Editing a minibinder against intraflagellar transport protein 122

A site built largely from β-strands poses a twofold chemical problem. Its exposed backbone groups need hydrogen-bond partners in the proper geometry, while the surrounding mix of oily, polar and charged side chains needs a surface that makes up for displaced water. The site studied here belonged to the intraflagellar transport protein 122 homolog of Dreissena polymorpha, and the sequence used may represent a single domain.

Target sequence: MLLCFAVYKCAVSPTGDRLYIITSYLKNKLLTLARDGTLLATYTDPALRDPTGLHVTPAGQVLVCGYRSHTVLQVGWEGESKLANLATEEDGLWYPWSVCYSSTTSSIIVGQWEDNNILVFRVE

Starting 63-residue minibinder: MAEPIYQINIEGATEEERMAVVAAILASFKRDPSKSNEEVVREVKEQFPSVKSITLTELKRSQ

In silico complex, binder last:
């Protein structure tokens, strides 16, 4: 019950065995839970501040927006290590709010807070 | 990671409409990669007549 009210965003792994969570009360953390709710990992990073958006790719990798850090990060399926800073403020990213991956177009799509602009970049 | 970032500006649209516009742009490029940005924007704007404007801009990546 209490976790349901604290969850701000969540996404499920492709196999359904992991749940990735951003909470409203745990500052700057990405949590990874097992199906039964067991906490498997807590990810923190100086490049992840006020996370707001999550997306899990078909390969099981986790995309996360750092709203106040102006970043989109790629985190491994285990929820423990960063694979890349996919986009940063130097790339023109500004208050990213939402992120998703389109497998049909091999693209990452980023929405920005209170902005009519959508940023898109391709990946292999 | 030297791939360019494309900025798609969409005026006069709800969040759902903005995402639908983006999806249509990407699908158009996938169907015919030789189209210019202007051709794709024109085609998509016709599909979304309630949207005020659509602008596609290529941003240079910092590398």
């Amino acid at each position: 019950m209490l976790l349901c009210f604290a969850v701000y965003k969540c996404a499920v792994s492709p196999t359904g065995d992991r749940l990735y969570i951003i909470t409203s009360y745990l500052k700057n953390k990405l949590l990874t839970l097992a199906r039964d709710g067991t906490l498997l990992a807590t990810y923190t990073d100086p490049a992840l501040r006020d996370p707001t958006g999550l997306h899990v790719t078909p390969a099981g990798q986790v995309l996360v927006c750092g709203y106040r850090s102006h970043t989109v990060l790629q985190v491994g399926w285990e929820g423990e290590s960063k694979l890349a800073n996919l986009a940063t403020e130097e790339d023109g990213l500004w208050y990213p709010w939402s992120v998703c991956y389109s497998s049909t177009t091999s693209s990452i799509i980023v929405g920005q807070w209170e902005d009519n602009n959508i940023l898109v970049f391709r990946v292999e | 990671m030297a791939e360019p970032i494309y900025q798609i500006n969409i005026e006069g649209a709800t969040e759902e409409e903005r995402m639908a516009v983006v999806a249509a742009i990407l699908a158009s490029f996938k169907r015919d990669p030789s189209k210019s940005n202007e051709e794709v924007v024109r085609e998509v704007k016709e599909q979304f007549p309630s949207v005020k404007s659509i602008t596609l801009t290529e941003l240079k990546r910092s590398q």

All structures and binding effects described here were computed, and would need to be confirmed by experiment.

In the starting model, the binder's first strand ran alongside a target strand, with binder Y6, I8 and I10 making backbone hydrogen bonds to target V120, I118 and N116. The binder's first helix laid V22 and L26 against a hydrophobic patch formed by target I109, I118 and V120. Each candidate was compared with the parent sequence, meaning the best design up to that point.

The first candidate, M1S, was predicted to bind far better. At the binder's N-terminus, M1 had made no stable contact, and S1 only grazed target N85, L86 and D91. The larger changes were next door: binder A2 gained a backbone hydrogen bond to target L86 and packing against F121, and binder E3 gained a backbone bond to target R122. Meanwhile, binder I5 lost contact with target D91 and L119, and binder R61 lost its bond to target L86. The smaller residue may have let the terminus settle and extend the strand pairing. M1S was carried forward.

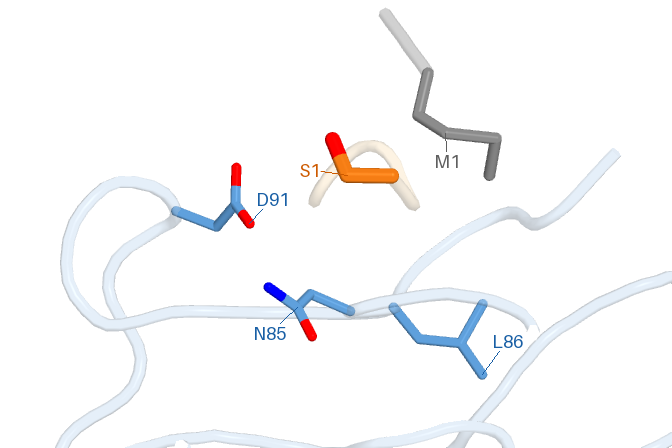
M1S beside target N85, L86 and D91, with the old side chain in gray, the new one in orange and target residues in blue. Each close-up shows one of several predicted models, with close polar atoms joined by dashes; the text follows the consensus of the predictions, so the two can differ.

Combining E3R with N9S gave a candidate far inferior by the score. In the parent sequence, these strand residues had hydrogen-bonded to the target R122 backbone and to target N117, respectively. The candidate could not be placed reliably, so its contacts were unknown. Either a positive charge near R122 or a shorter reach toward N117 could have been responsible.

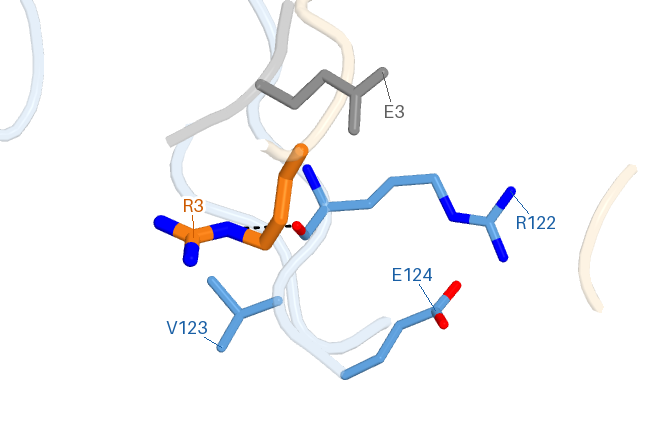
E3R with target R122, V123 and E124.

With the helix edits M19Q and K30A, the binder was predicted to bind much worse. M19 had rested against target V99, C100, I109 and I118, while K30 had bonded to the backbone of target T104. No dependable complex emerged. A polar amide would plausibly be costly in that oily patch, but its effect could not be separated from the loss of the lysine.

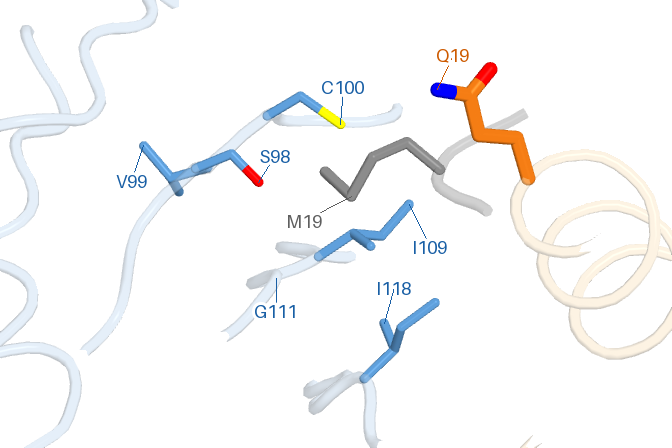
M19Q among target V99, C100, I109 and I118.

The pair I10V and V22I was far inferior by the score. Binder I10 in the strand and V22 in the helix had both touched target I118, with V22 also meeting I109. Although each edit changed just one carbon, the binding arrangement became uncertain, suggesting that shape mattered as well as hydrophobicity.

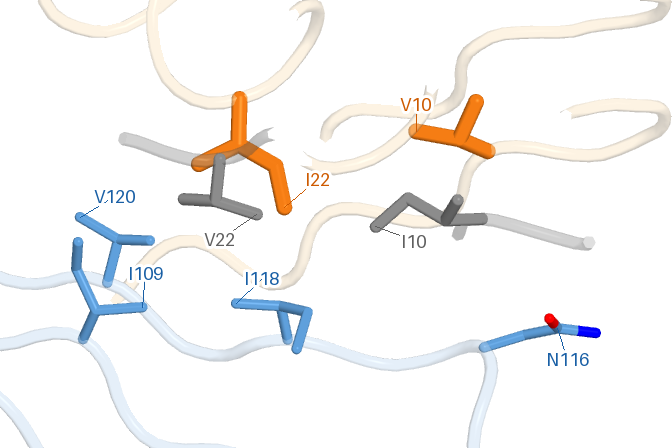
V22I and I10V near target I109, N116, I118 and V120.

A candidate carrying L26V and K30I was predicted to bind far worse. From the helix, L26 had reached target T105, I109 and V120, and K30 had bonded to target T104. Valine has less reach than leucine, and an isoleucine side chain cannot donate a hydrogen bond, but no trustworthy model showed which mattered.

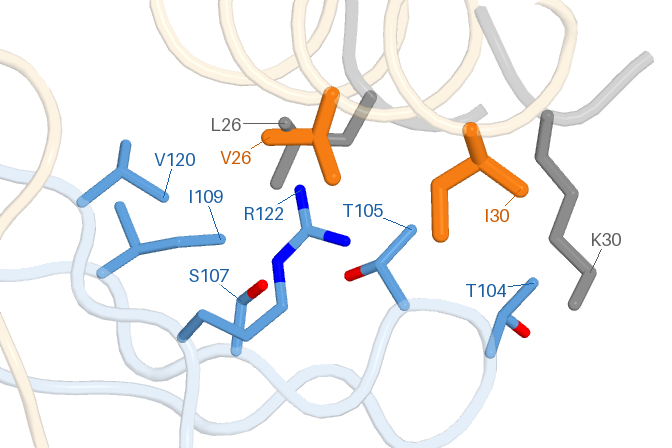
L26V and K30I with target T104, T105, I109 and V120.

S1Y together with K30E was inferior by the score. Binder Y1 brushed target L86 and R122 through E124, where serine had lain loosely near N85, L86 and D91. Binder E30 only skimmed target T104 and T105, without lysine's hydrogen bond. The ring apparently found no firm packing, though either edit could have caused the decline.

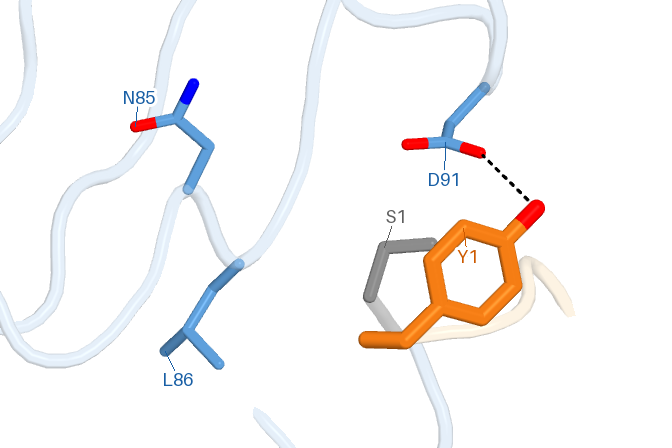
S1Y near target N85, L86 and D91.

Next came Q7V with L26F, which was predicted to bind much worse. On the binder strand, Q7 had hydrogen-bonded to target N117 and lain against L119, while helix residue L26 had covered target I109 and V120. The candidate's position was unresolved. Crowding by the rigid phenyl ring was one possible cause, and the loss of glutamine's reach was another.

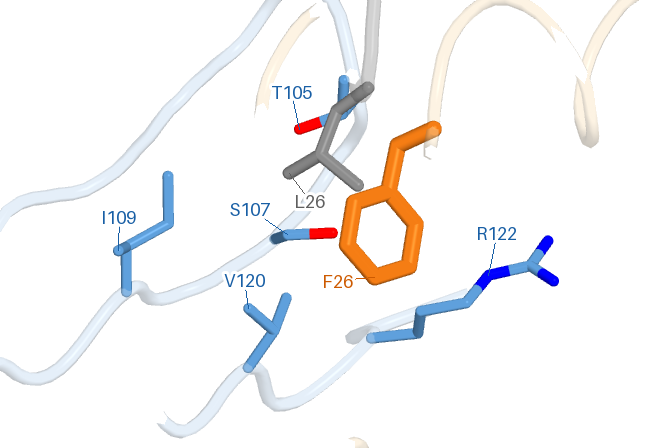
L26F beside target T105, I109 and V120.

The single edit E3K was inferior by the score. Binder K3 formed a salt bridge with target D91, but the backbone hydrogen bond that E3 had made to target R122 disappeared. The new charge may have drawn this end of the strand away from its partner, at a cost the salt bridge did not repay.

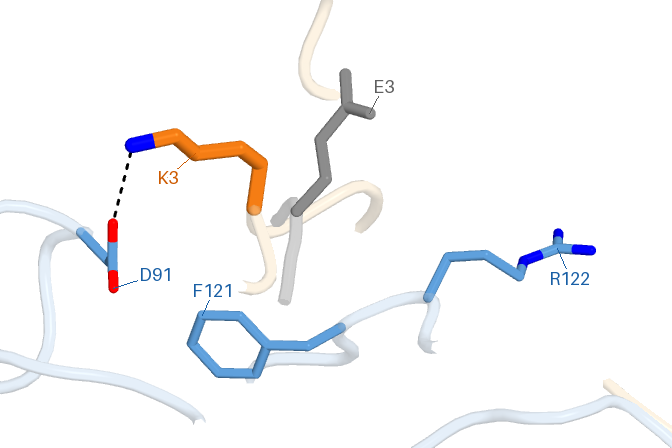
E3K with target D91, F121 and R122.

I5V was predicted to bind about as well as the parent sequence. Valine preserved the strand's backbone bond to target V120 and the packing against F121 and R122, giving up only the packing against V120. Both side chains are β-branched and suit strands, which probably explained the tolerance. I5 was retained.

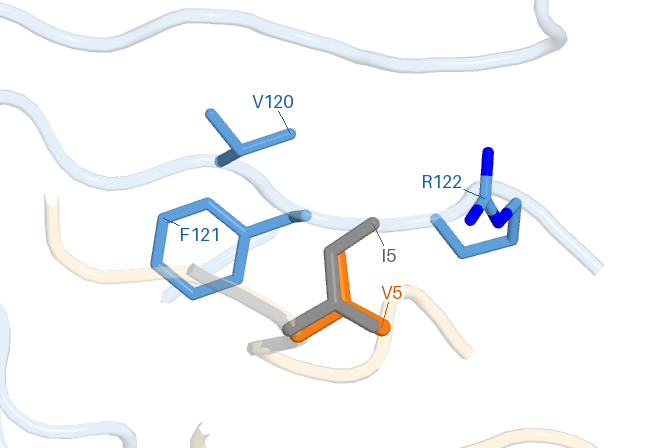
I5V against target V120, F121 and R122.

The strand edits P4L and Q7R were together superior by the score. Binder P4 had touched target F121 alone, whereas L4 spanned L119 and F121. Binder R7 stayed against target N117 and L119 without glutamine's hydrogen bond, and binder I5 lost contact with F121. Leucine may have offered broader hydrophobic cover and a backbone better suited to a strand, but neither edit was tested alone. Both entered the parent sequence.

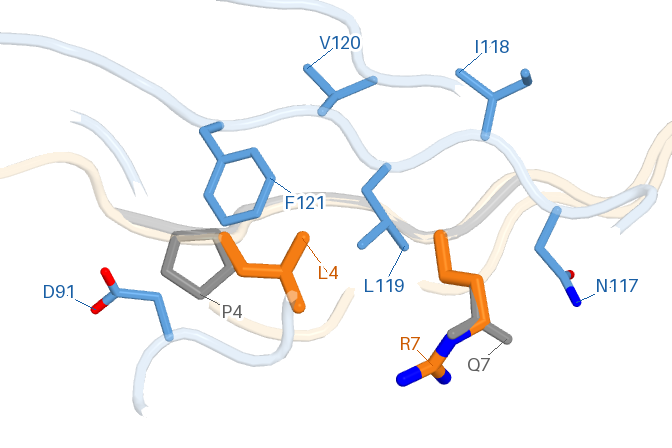
Q7R and P4L along target N117, L119 and F121.

I10H paired with M19S was predicted to bind far worse. Binder I10 and M19 had both contacted target I118, and M19 had extended to V99, C100 and I109. No reliable placement was found. Both edits put polar groups where hydrophobic ones had been, which probably left this patch poorly covered.

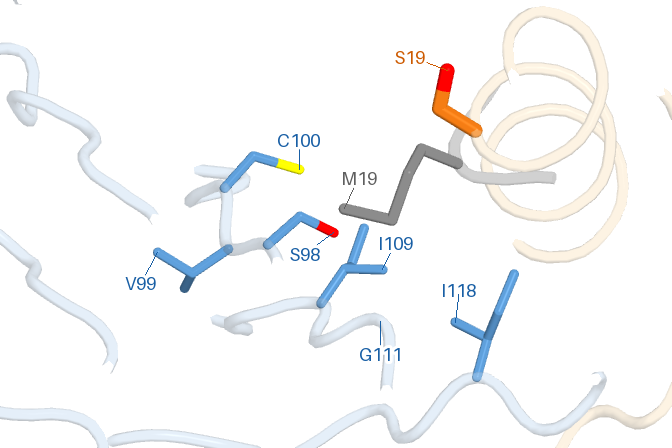
M19S among target V99, C100, I109 and I118.

The candidate with E3P and E15V was far inferior by the score. In the current parent sequence, binder E3 held target R122 through both a backbone bond and a salt bridge, and helix residue E15 hydrogen-bonded to target S98. The new contacts could not be established. Proline lacks both the charge and a backbone NH, while valine is a poor helix former, so either edit was suspect.

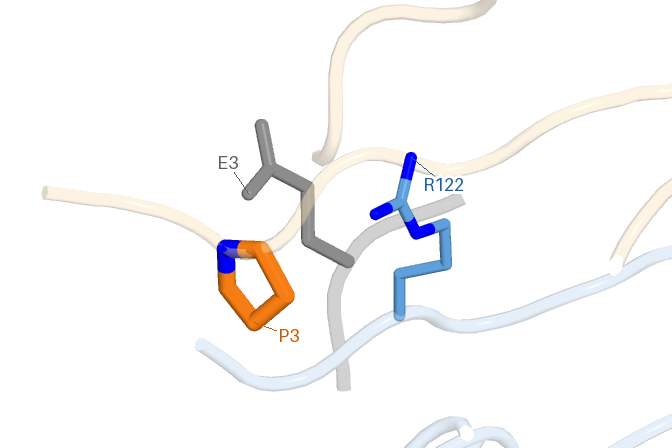
E3P beside target R122.

L4F and L26A yielded a candidate predicted to bind much worse, with no credible bound arrangement. Binder L4 had covered target L119 and F121, and binder L26 had covered I109 and V120. Alanine could have left a gap beneath the helix, or phenylalanine could have fitted the strand surface poorly.

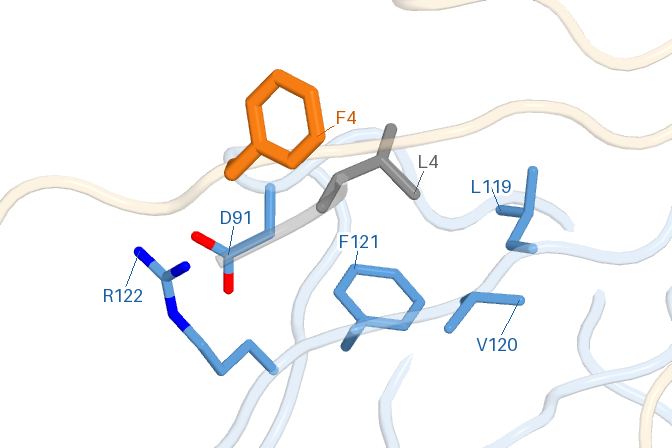
L4F laid onto the earlier design's pose, near target L119 and F121.

With E15M and R18K in the helix, the binder was predicted to bind better. M15 exchanged glutamate's hydrogen bond to target S98 for packing against W97, S98 and G111. K18 kept arginine's packing against target N116 and I118, but hydrogen-bonded to the D115 backbone instead of N116. Elsewhere, binder I10 lost contact with target I118, and binder E11 lost its bond to target N116. A flexible nonpolar chain beside the tryptophan may have helped, although the gain belonged to the pair. Both edits were kept.

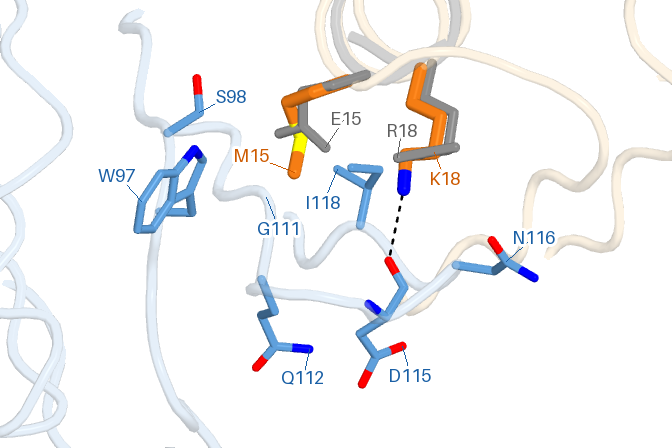
E15M and R18K with target W97, S98, G111, D115 and N116.

I5P alone was far inferior by the score. Binder I5 had made a backbone bond to target V120 and leaned on V120 and R122, whereas P5 touched only F121. Binder Y6 also lost its packing against V120, and a regained contact between binder L26 and target T105 did not compensate. Since valine had been tolerated here, the likely cause was proline's constrained backbone and missing NH interrupting the strand pairing.

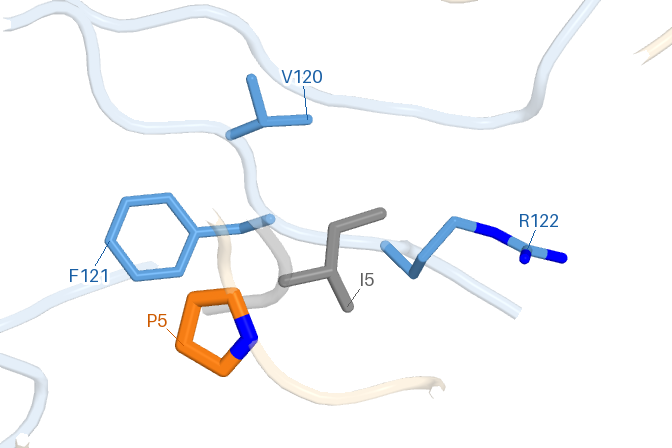
I5P with target V120, F121 and R122.

I10V by itself was roughly level with the parent sequence by the score and was not adopted. The backbone bond to target N116 persisted, while binder M19 lost contact with target C100. This pointed toward V22I as the trouble in the earlier pair, though only tentatively, because I10 had still touched target I118 in that older background.

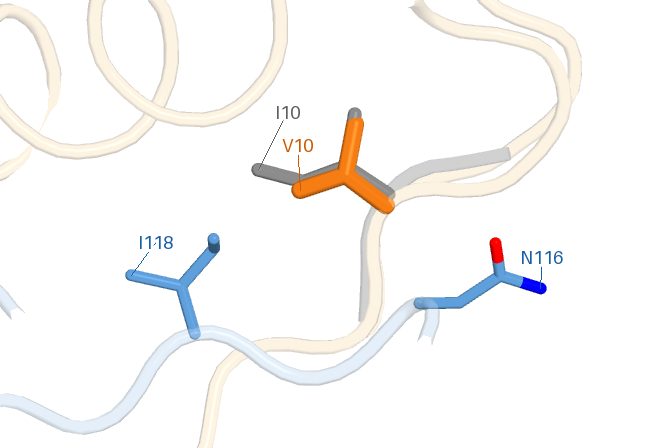
I10V near target N116 and I118.

The best design overall carried M1S, P4L, Q7R, E15M and R18K. It was predicted to bind far better than the start, and its interface was modelled with confidence.

Final sequence: SAELIYRINIEGATMEEKMAVVAAILASFKRDPSKSNEEVVREVKEQFPSVKSITLTELKRSQ

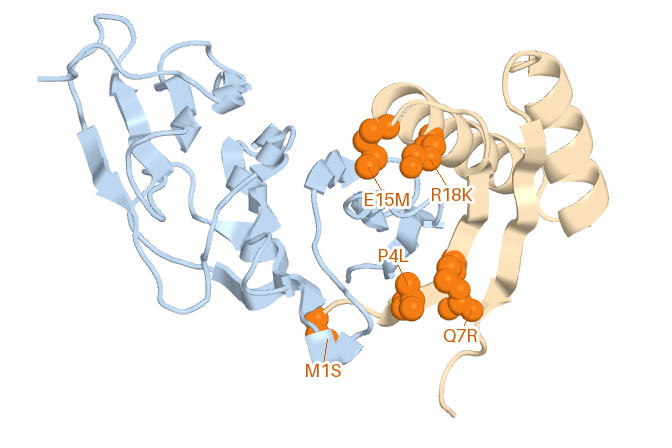
The whole final complex, with the target in pale blue, the binder in pale orange and side chains that differ from the start as orange spheres.

For this target, the predictions favored an unbroken binder strand, with positions 3, 5, 6, 8 and 10 pairing through their backbones along target N116 to R122. They preferred a small serine at position 1 and glutamate at 3, opposite target R122, and accepted isoleucine or valine at 5 and 10. Leucine at 4 and arginine at 7 were favored as a pair over target N117, L119 and F121.

On the binder helix, the favored surface set hydrophobic M19, V22 and L26 against the patch around target I109, I118 and V120, with M15 beside target W97 and K18 reaching the target D115 backbone. The clearest things to avoid were proline at binder position 5 and lysine at 3. Polar residues at 19 and changes of size at 22 or 26 also accompanied large predicted losses, although those warnings rested on paired edits.